# Editing a minibinder against a Bacteroidota PH domain-containing protein

The surface covered by the binder lies mostly on the β-strands of the target, a PH domain-containing protein from Bacteroidota. It mixes hydrophobic and polar side chains and is bordered by loops carrying acidic residues.

Target sequence: MFKKLFSSNKSVLSNAEVEAAMTTVDGVKLGESDDMLLYGGFQELNDYLFFEALFVSKKSFKTMDGATIIFKSSKGDLTLPSSIQEFECEYAKPLQRHVAQVSFDIDKSGIKKIQAKSYDSVEFKVKKKVFNLLNVK

Starting binder, 80 residues: MSPEEKVLDALRELSKKKSEDFNFPANAFYTYLQKLAKKFFGVKSFSSPESFVKFLAEKFKDAPDEIKKEILEFLEELFN

The two are predicted to dock like this:
Amino acid sequence: MFKKLFSSNKSVLSNAEVEAAMTTVDGVKLGESDDMLLYGGFQELNDYLFFEALFVSKKSFKTMDGATIIFKSSKGDLTLPSSIQEFECEYAKPLQRHVAQVSFDIDKSGIKKIQAKSYDSVEFKVKKKVFNLLNVK
Amino acid sequence: MSPEEKVLDALRELSKKKSEDFNFPANAFYTYLQKLAKKFFGVKSFSSPESFVKFLAEKFKDAPDEIKKEILEFLEELFN
Repeated sequence: MFKKLFSSNKSVLSNAEVEAAMTTVDGVKLGESDDMLLYGGFQELNDYLFFEALFVSKKSFKTMDGATIIFKSSKGDLTLPSSIQEFECEYAKPLQRHVAQVSFDIDKSGIKKIQAKSYDSVEFKVKKKVFNLLNVK
Repeated sequence: MSPEEKVLDALRELSKKKSEDFNFPANAFYTYLQKLAKKFFGVKSFSSPESFVKFLAEKFKDAPDEIKKEILEFLEELFN
């Protein structure tokens, strides 16, 4: 649930101000760049394991051809495909950000790698756009 | 209320909840239902959560018993 921000008449909120307004996110922060915040969690539904991502971005994106997220590390990369092909951002006026919740197919070994936070960076590729995020500590 | 009506009401609430809040369980369930719809009915995608809810409500009666069970069980957990 969003809080109403007192600075709604300012031109741009910082990532820190946006995070302060997001008091009900159920995920763990997994990455950040100037353009994007990434939060994530995991869900299991019968035979399906999902990495659930929340992208909070200065730039919008949409696709009909899915997307890919890559957790990069010196010991190897973890590449996850989006679970569905078609999705797009919605603009969250209180945050001055485009937001999207995107599911990615994952297995148990991938969950362990993300939970260990041993990766150095995250690359999110959607259509012609590439977002590069640094791991957070 | 009939089982079909219960499913329709629950799917409407799911669509509303997904659009109003950041909710990983609800979003994961929406994704799961899309994968099941593709697997059992051959549907590629939906233009909106509302159209998806209408599709599932119309097809629920004809769905395999495994799908019916999974949908009902999760909707009860989600809304209880």

All structures and binding effects here were computed, and none was measured. Each mutant was built on the best design so far, the parent, and compared with it. Edits always refer to the binder.

## Phe74→Met

With Phe74→Met, predicted binding persisted unchanged. Both side chains reached from helix 4 to target Leu45, suggesting that this hydrophobic contact did not require a ring. The starting design remained the parent.

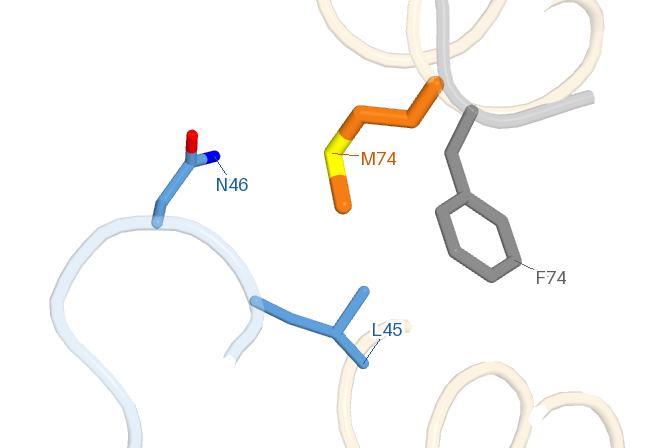
Phe74→Met near target Leu45 and Asn46, with the old side chain gray, the new one orange and target residues blue. Dashes in these pictures mark polar contacts in a single prediction; the description keeps to bonds found in a majority of the models.

## Asn27→Phe

The Asn27→Phe mutant was expected to bind less avidly than the parent. In helix 2, Asn27 had hydrogen-bonded to target Glu52 and Ser103 while resting against Gln101. A phenyl ring cannot make those bonds, a plausible cause, although the mutant could not be placed reliably on the target. The edit was dropped.

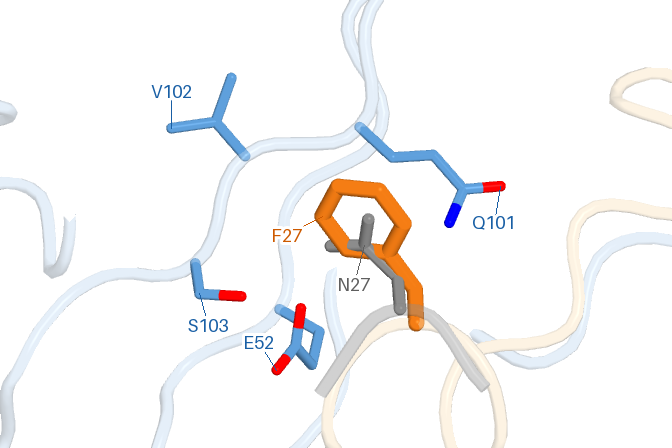
Asn27→Phe with target Glu52, Gln101 and Ser103.

## Phe24→Met, Pro25→Lys, Ser47→Lys and Phe74→Val

The binder bearing Phe24→Met, Pro25→Lys, Ser47→Lys and Phe74→Val outperformed the parent in the prediction. Met24, in helix 2, gave up the ring's contacts with target Ala53 and Leu54 but added a backbone hydrogen bond to Asp26. It still lay against target Gly27, Gly40 and Gly41, where the absence of side chains may suit a flexible partner.

Lys25 kept the contact with target Gln43, loop residue Lys47 grazed target Glu86, and Val74 touched target Asn46 as well as Leu45. No edit could be credited alone, and all four were carried forward.

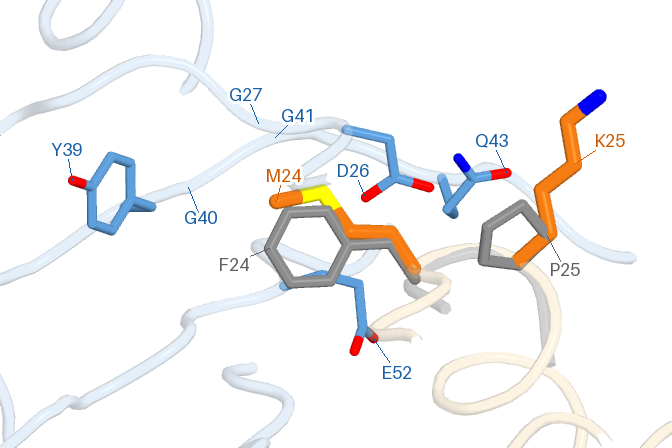
Phe24→Met and Pro25→Lys with target Asp26, Gly40, Gly41 and Gln43.

## Lys18→Arg and Asn23→Ser

The modeled complex suggested that Lys18→Arg with Asn23→Ser tightened binding. Position 18, in helix 1, went from no steady contact to a backbone hydrogen bond with target Gln101. Loop residue Ser23 only brushed target Asp26 and Gln101, as asparagine had, and Met24 lost target Gly41. The new bond may have helped, but the edits were not separated. This mutant became the parent.

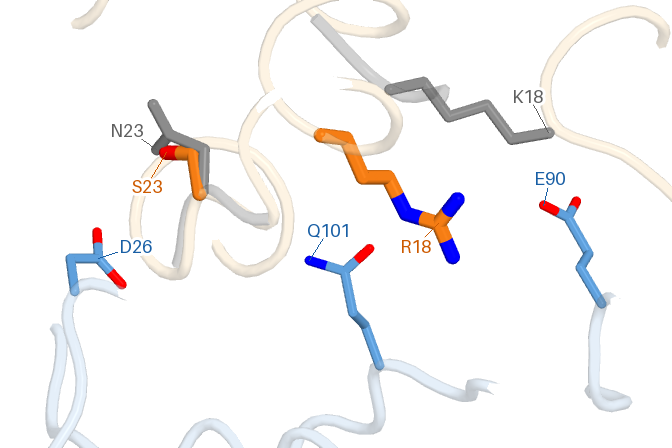
Asn23→Ser and Lys18→Arg with target Asp26, Glu90 and Gln101.

## Phe22→Ala, Phe29→Tyr, Ser45→Pro and Glu70→Asn

Together, Phe22→Ala, Phe29→Tyr, Ser45→Pro and Glu70→Asn left predicted affinity about the same. Loop residue Ala22 lost the ring's packing against target Leu54 and Val99, while Tyr29 stayed on target Leu45. Pro45 traded a hydrogen bond to target Glu86 for packing against it and Met64, and Asn70 lost a faint contact with target Asn46. Binder Ala28 gained target Phe50, so gains may have offset losses. The parent stayed.

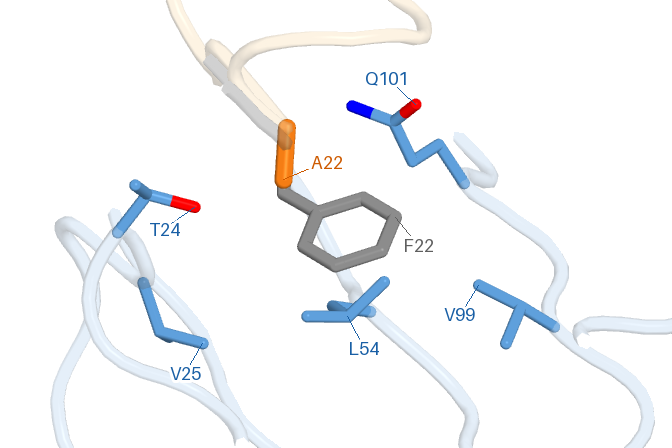
Phe22→Ala with target Leu54, Val99 and Gln101.

## Glu20→Gln, Asn23-position Ser→Asp, Asn27→Asp and Thr31→Ile

With Glu20→Gln, Ser23→Asp, Asn27→Asp and Thr31→Ile, predicted binding deteriorated. Asp23 made a backbone hydrogen bond to target Gln101 but put negative charge beside target Asp26. Asp27 did likewise beside target Glu52 and lost asparagine's hydrogen bonds. Ile31 packed against target Phe50 and Ile84 but lacked threonine's hydroxyl for bonding to Ser103.

Position 20 made no steady contact either way, and binder Ser45 lost its bond to target Glu86. Repulsion and lost hydrogen bonds probably shared the blame, and the set was discarded.

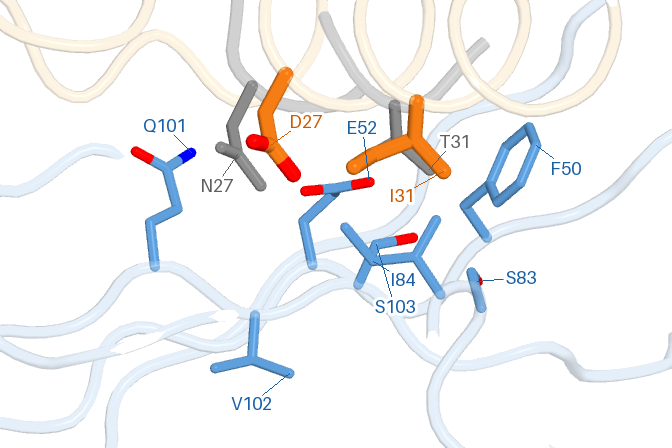
Asn27→Asp and Thr31→Ile with target Phe50, Glu52, Ile84 and Ser103.

## Asn27→Val

The Asn27→Val mutant was predicted to bind less avidly than the parent. Valine fitted against target Glu52 and Gln101 but could not hydrogen-bond to Glu52 or Ser103. Since even a small, uncharged replacement fell short, the amide's bonds seemed to matter more than filling the space. Asn27 was retained.

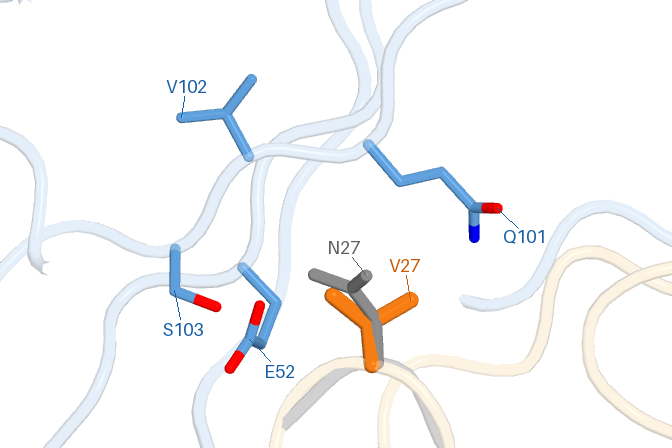
Asn27→Val with target Glu52, Gln101 and Ser103.

## Glu73→Ser

The binder bearing Glu73→Ser outperformed the parent in the model. Neither residue, in helix 4, touched the target steadily, and elsewhere binder Lys35 lost its packing against target Ser83. The contacts did not explain the gain. Ser73 was carried forward.

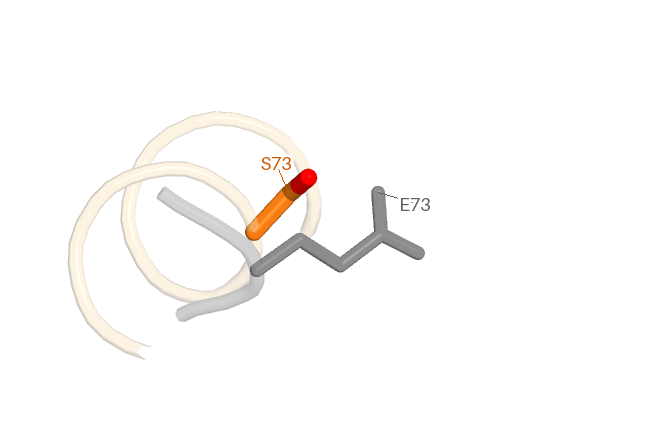
Glu73→Ser, with no target residue near enough to draw.

## Phe22→Ser, Met24→Gln, Phe29→His and Tyr32→Arg

Modeling suggested that Phe22→Ser, Met24→Gln, Phe29→His and Tyr32→Arg greatly loosened binding. No dependable pose emerged. In the parent, Phe22 had covered target Leu54 and Val99, Met24 the glycine patch, and Phe29 target Leu45. Tyr32 had packed against target Leu45 and Tyr48 and hydrogen-bonded to Asn46. Making all four more polar may have removed too much hydrophobic contact at once. None was kept.

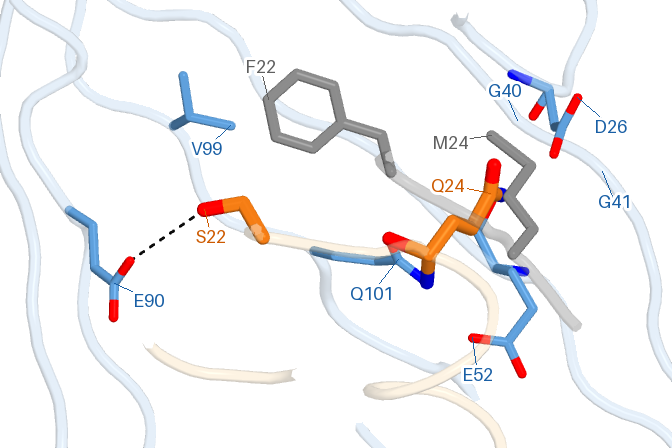
Met24→Gln and Phe22→Ser with target Asp26, Gly40, Glu52 and Val99.

## Glu20→Asp, Lys25→Thr, Asn27→Pro and Phe29→Pro

Together, Glu20→Asp, Lys25→Thr, Asn27→Pro and Phe29→Pro sharply lowered predicted affinity. The mutant's position on the target was uncertain. Glu20 had only grazed target Met1, whereas Lys25, Asn27 and Phe29 had engaged target Gln43, Glu52 and Leu45, respectively. Proline lacks the backbone NH that a helix uses, so two of them may have distorted helix 2, besides removing the Asn27 amide. The parent stayed.

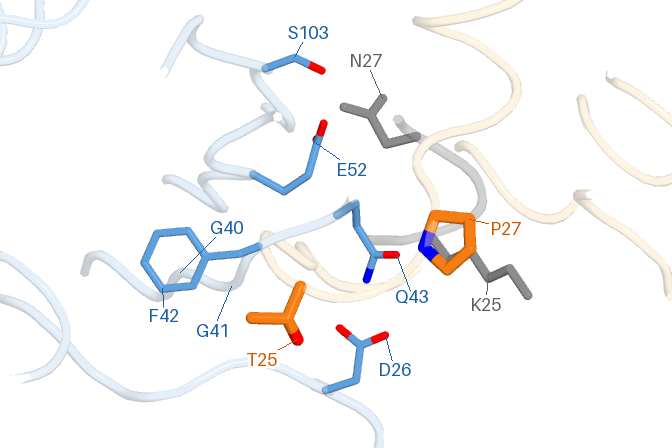
Lys25→Thr and Asn27→Pro laid onto the parent's pose, with target Gln43, Glu52 and Ser103.

## Phe29→Gln and Lys38→His

With Phe29→Gln and Lys38→His, both in helix 2, predicted binding improved. Gln29 still packed against target Leu45, so a ring appeared unnecessary there. His38 lost lysine's faint contact with target Gln85. Neither change clearly accounted for the improvement, and both passed into the new parent.

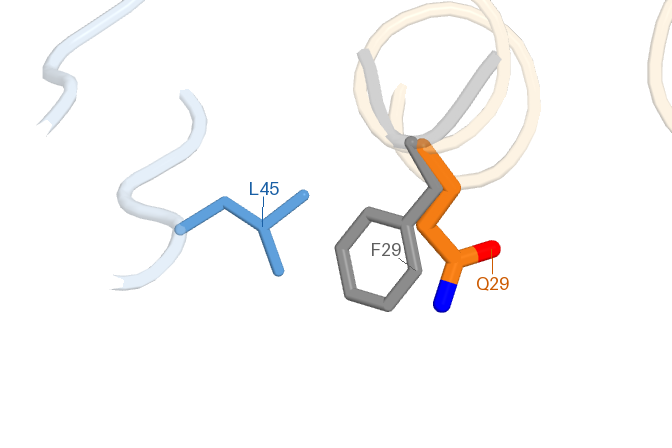
Phe29→Gln with target Leu45.

## Asn27→Tyr

The Asn27→Tyr mutant was expected to bind far less avidly than the parent. Tyrosine hydrogen-bonded to the backbone of target Gln101, but the bonds to Glu52 and Ser103 disappeared. Binder Arg18 also lost its bond to target Gln101, and Thr31 its packing against target Phe50. The bulky ring apparently disturbed its neighbors while failing to replace the amide. It was not kept.

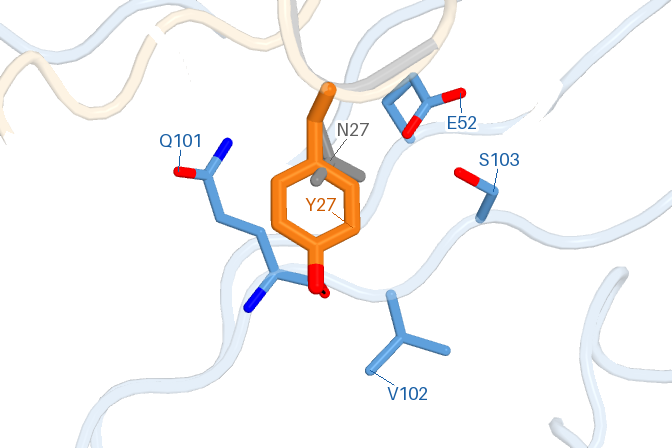
Asn27→Tyr with target Glu52, Gln101 and Ser103.

## Phe22→Met, Thr31→Met, Tyr32→His and Gln34→Val

The binder bearing Phe22→Met, Thr31→Met, Tyr32→His and Gln34→Val fell far short of the parent in the prediction. It found no reliable pose. The edits replaced the ring on target Leu54 and Val99, the hydroxyl bonded to target Ser103, the tyrosine spanning target Leu45, Asn46 and Tyr48, and the glutamine on target Ile84. Any of these changes could have contributed, and all were discarded.

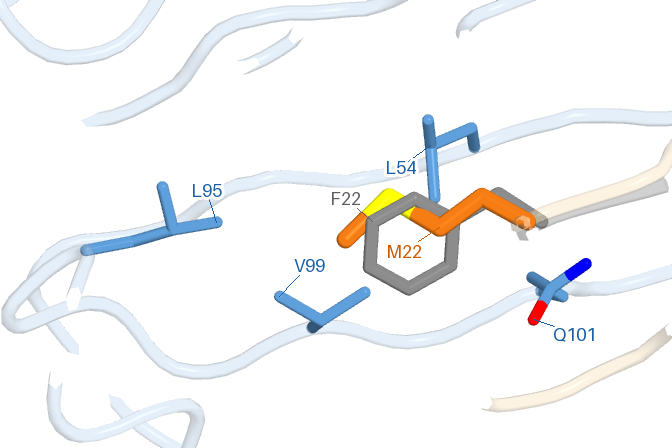
Phe22→Met with target Leu54, Val99 and Gln101.

## Ser15→Asp, Lys17→Arg, Asp21→Asn and Phe22→Tyr

The modeled complex suggested that Ser15→Asp, Lys17→Arg, Asp21→Asn and Phe22→Tyr tightened binding. In helix 1, positions 15 and 17 still made no steady contact, and position 21 still skimmed target Thr24. Tyr22 preserved the packing against target Leu54 and Val99 and added Gln101. A ring with a polar tip may suit that mixed surface, though its effect was not isolated. All four were carried forward.

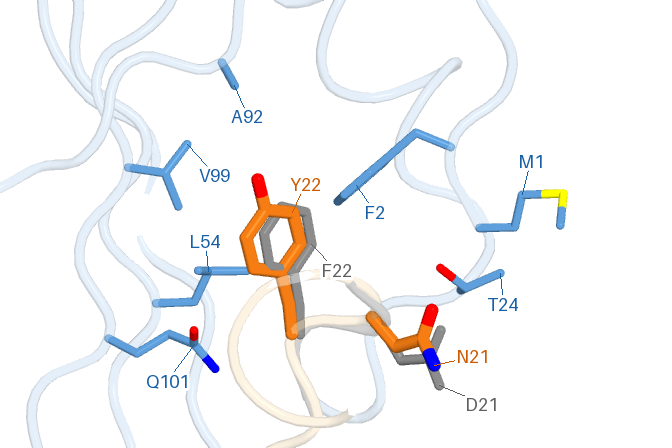
Phe22→Tyr and Asp21→Asn with target Thr24, Leu54, Val99 and Gln101.

## Lys54→Glu

Lys54→Glu kept predicted affinity essentially unchanged. This helix 3 position had no steady target contact with either charge, which probably explains the tolerance. The parent stayed.

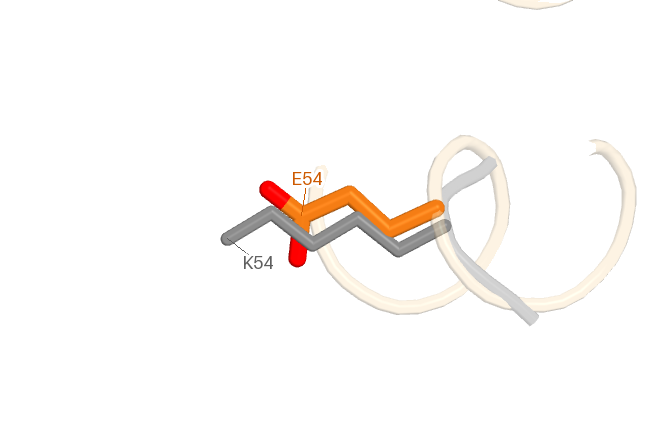
Lys54→Glu, with no target residue within drawing range.

## Glu20→Asp, Gln34→Arg, Lys44→Ser and Ser45→Gly

With Glu20→Asp, Gln34→Arg, Lys44→Ser and Ser45→Gly, predicted binding held about steady. Arg34 stayed on target Ile84 and added a salt bridge to Glu86, which Gly45 bonded through its backbone and Ser44 still only brushed. Position 20 remained uninvolved. Binder Ser23 gained a backbone hydrogen bond to target Gln101, and Lys35 a salt bridge to target Asp105. These extra polar contacts brought no clear benefit, so the parent stayed.

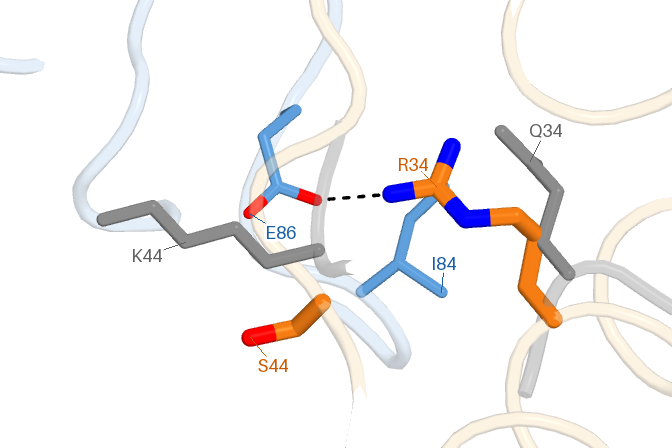
Gln34→Arg and Lys44→Ser with target Ile84 and Glu86.

## The final design and what the target wants

The best design was the parent formed by adding Ser15→Asp, Lys17→Arg, Asp21→Asn and Phe22→Tyr to the earlier retained edits. It was predicted to bind far better than the start, with a confidently modeled interface.

Final sequence: MSPEEKVLDALRELDKRRSENYSMKANAQYTYLQKLAHKFFGVKSFKSPESFVKFLAEKFKDAPDEIKKEILSVLEELFN

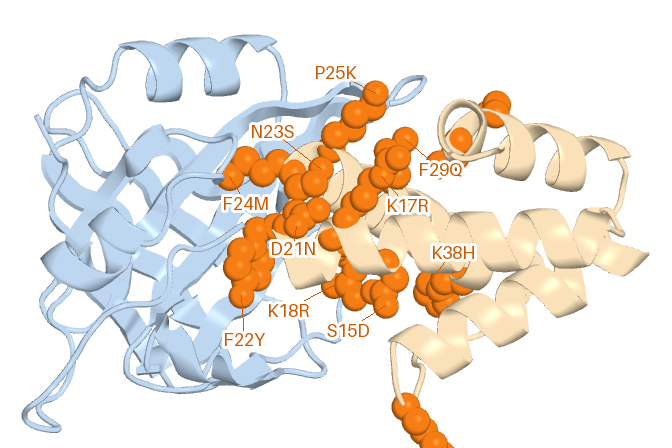
The final complex, with the target pale blue, the binder pale orange and side chains that differ from the start as orange spheres.

The predictions favored an interface carried by binder helix 2 and the loop before it. The clearest preference was for a small, neutral amide at position 27: Asn27 bonded to target Glu52 and Ser103, and every mutant replacing it fared worse. Thr31 offered a hydroxyl to target Ser103, and Tyr32 a ring to target Leu45 and Tyr48. Both seemed worth keeping, although they were changed only alongside other residues.

The favored design also placed an aromatic residue at position 22 over target Leu54 and Val99, a flexible Met24 over the target's glycines, and Arg18 by target Gln101. Positions 29 and 74 could cover target Leu45 without rings. The predictions argued against bulky or nonpolar residues at position 27 and, less directly, against acids beside target Asp26 or Glu52, prolines within helix 2, and making several hydrophobic contacts polar at once.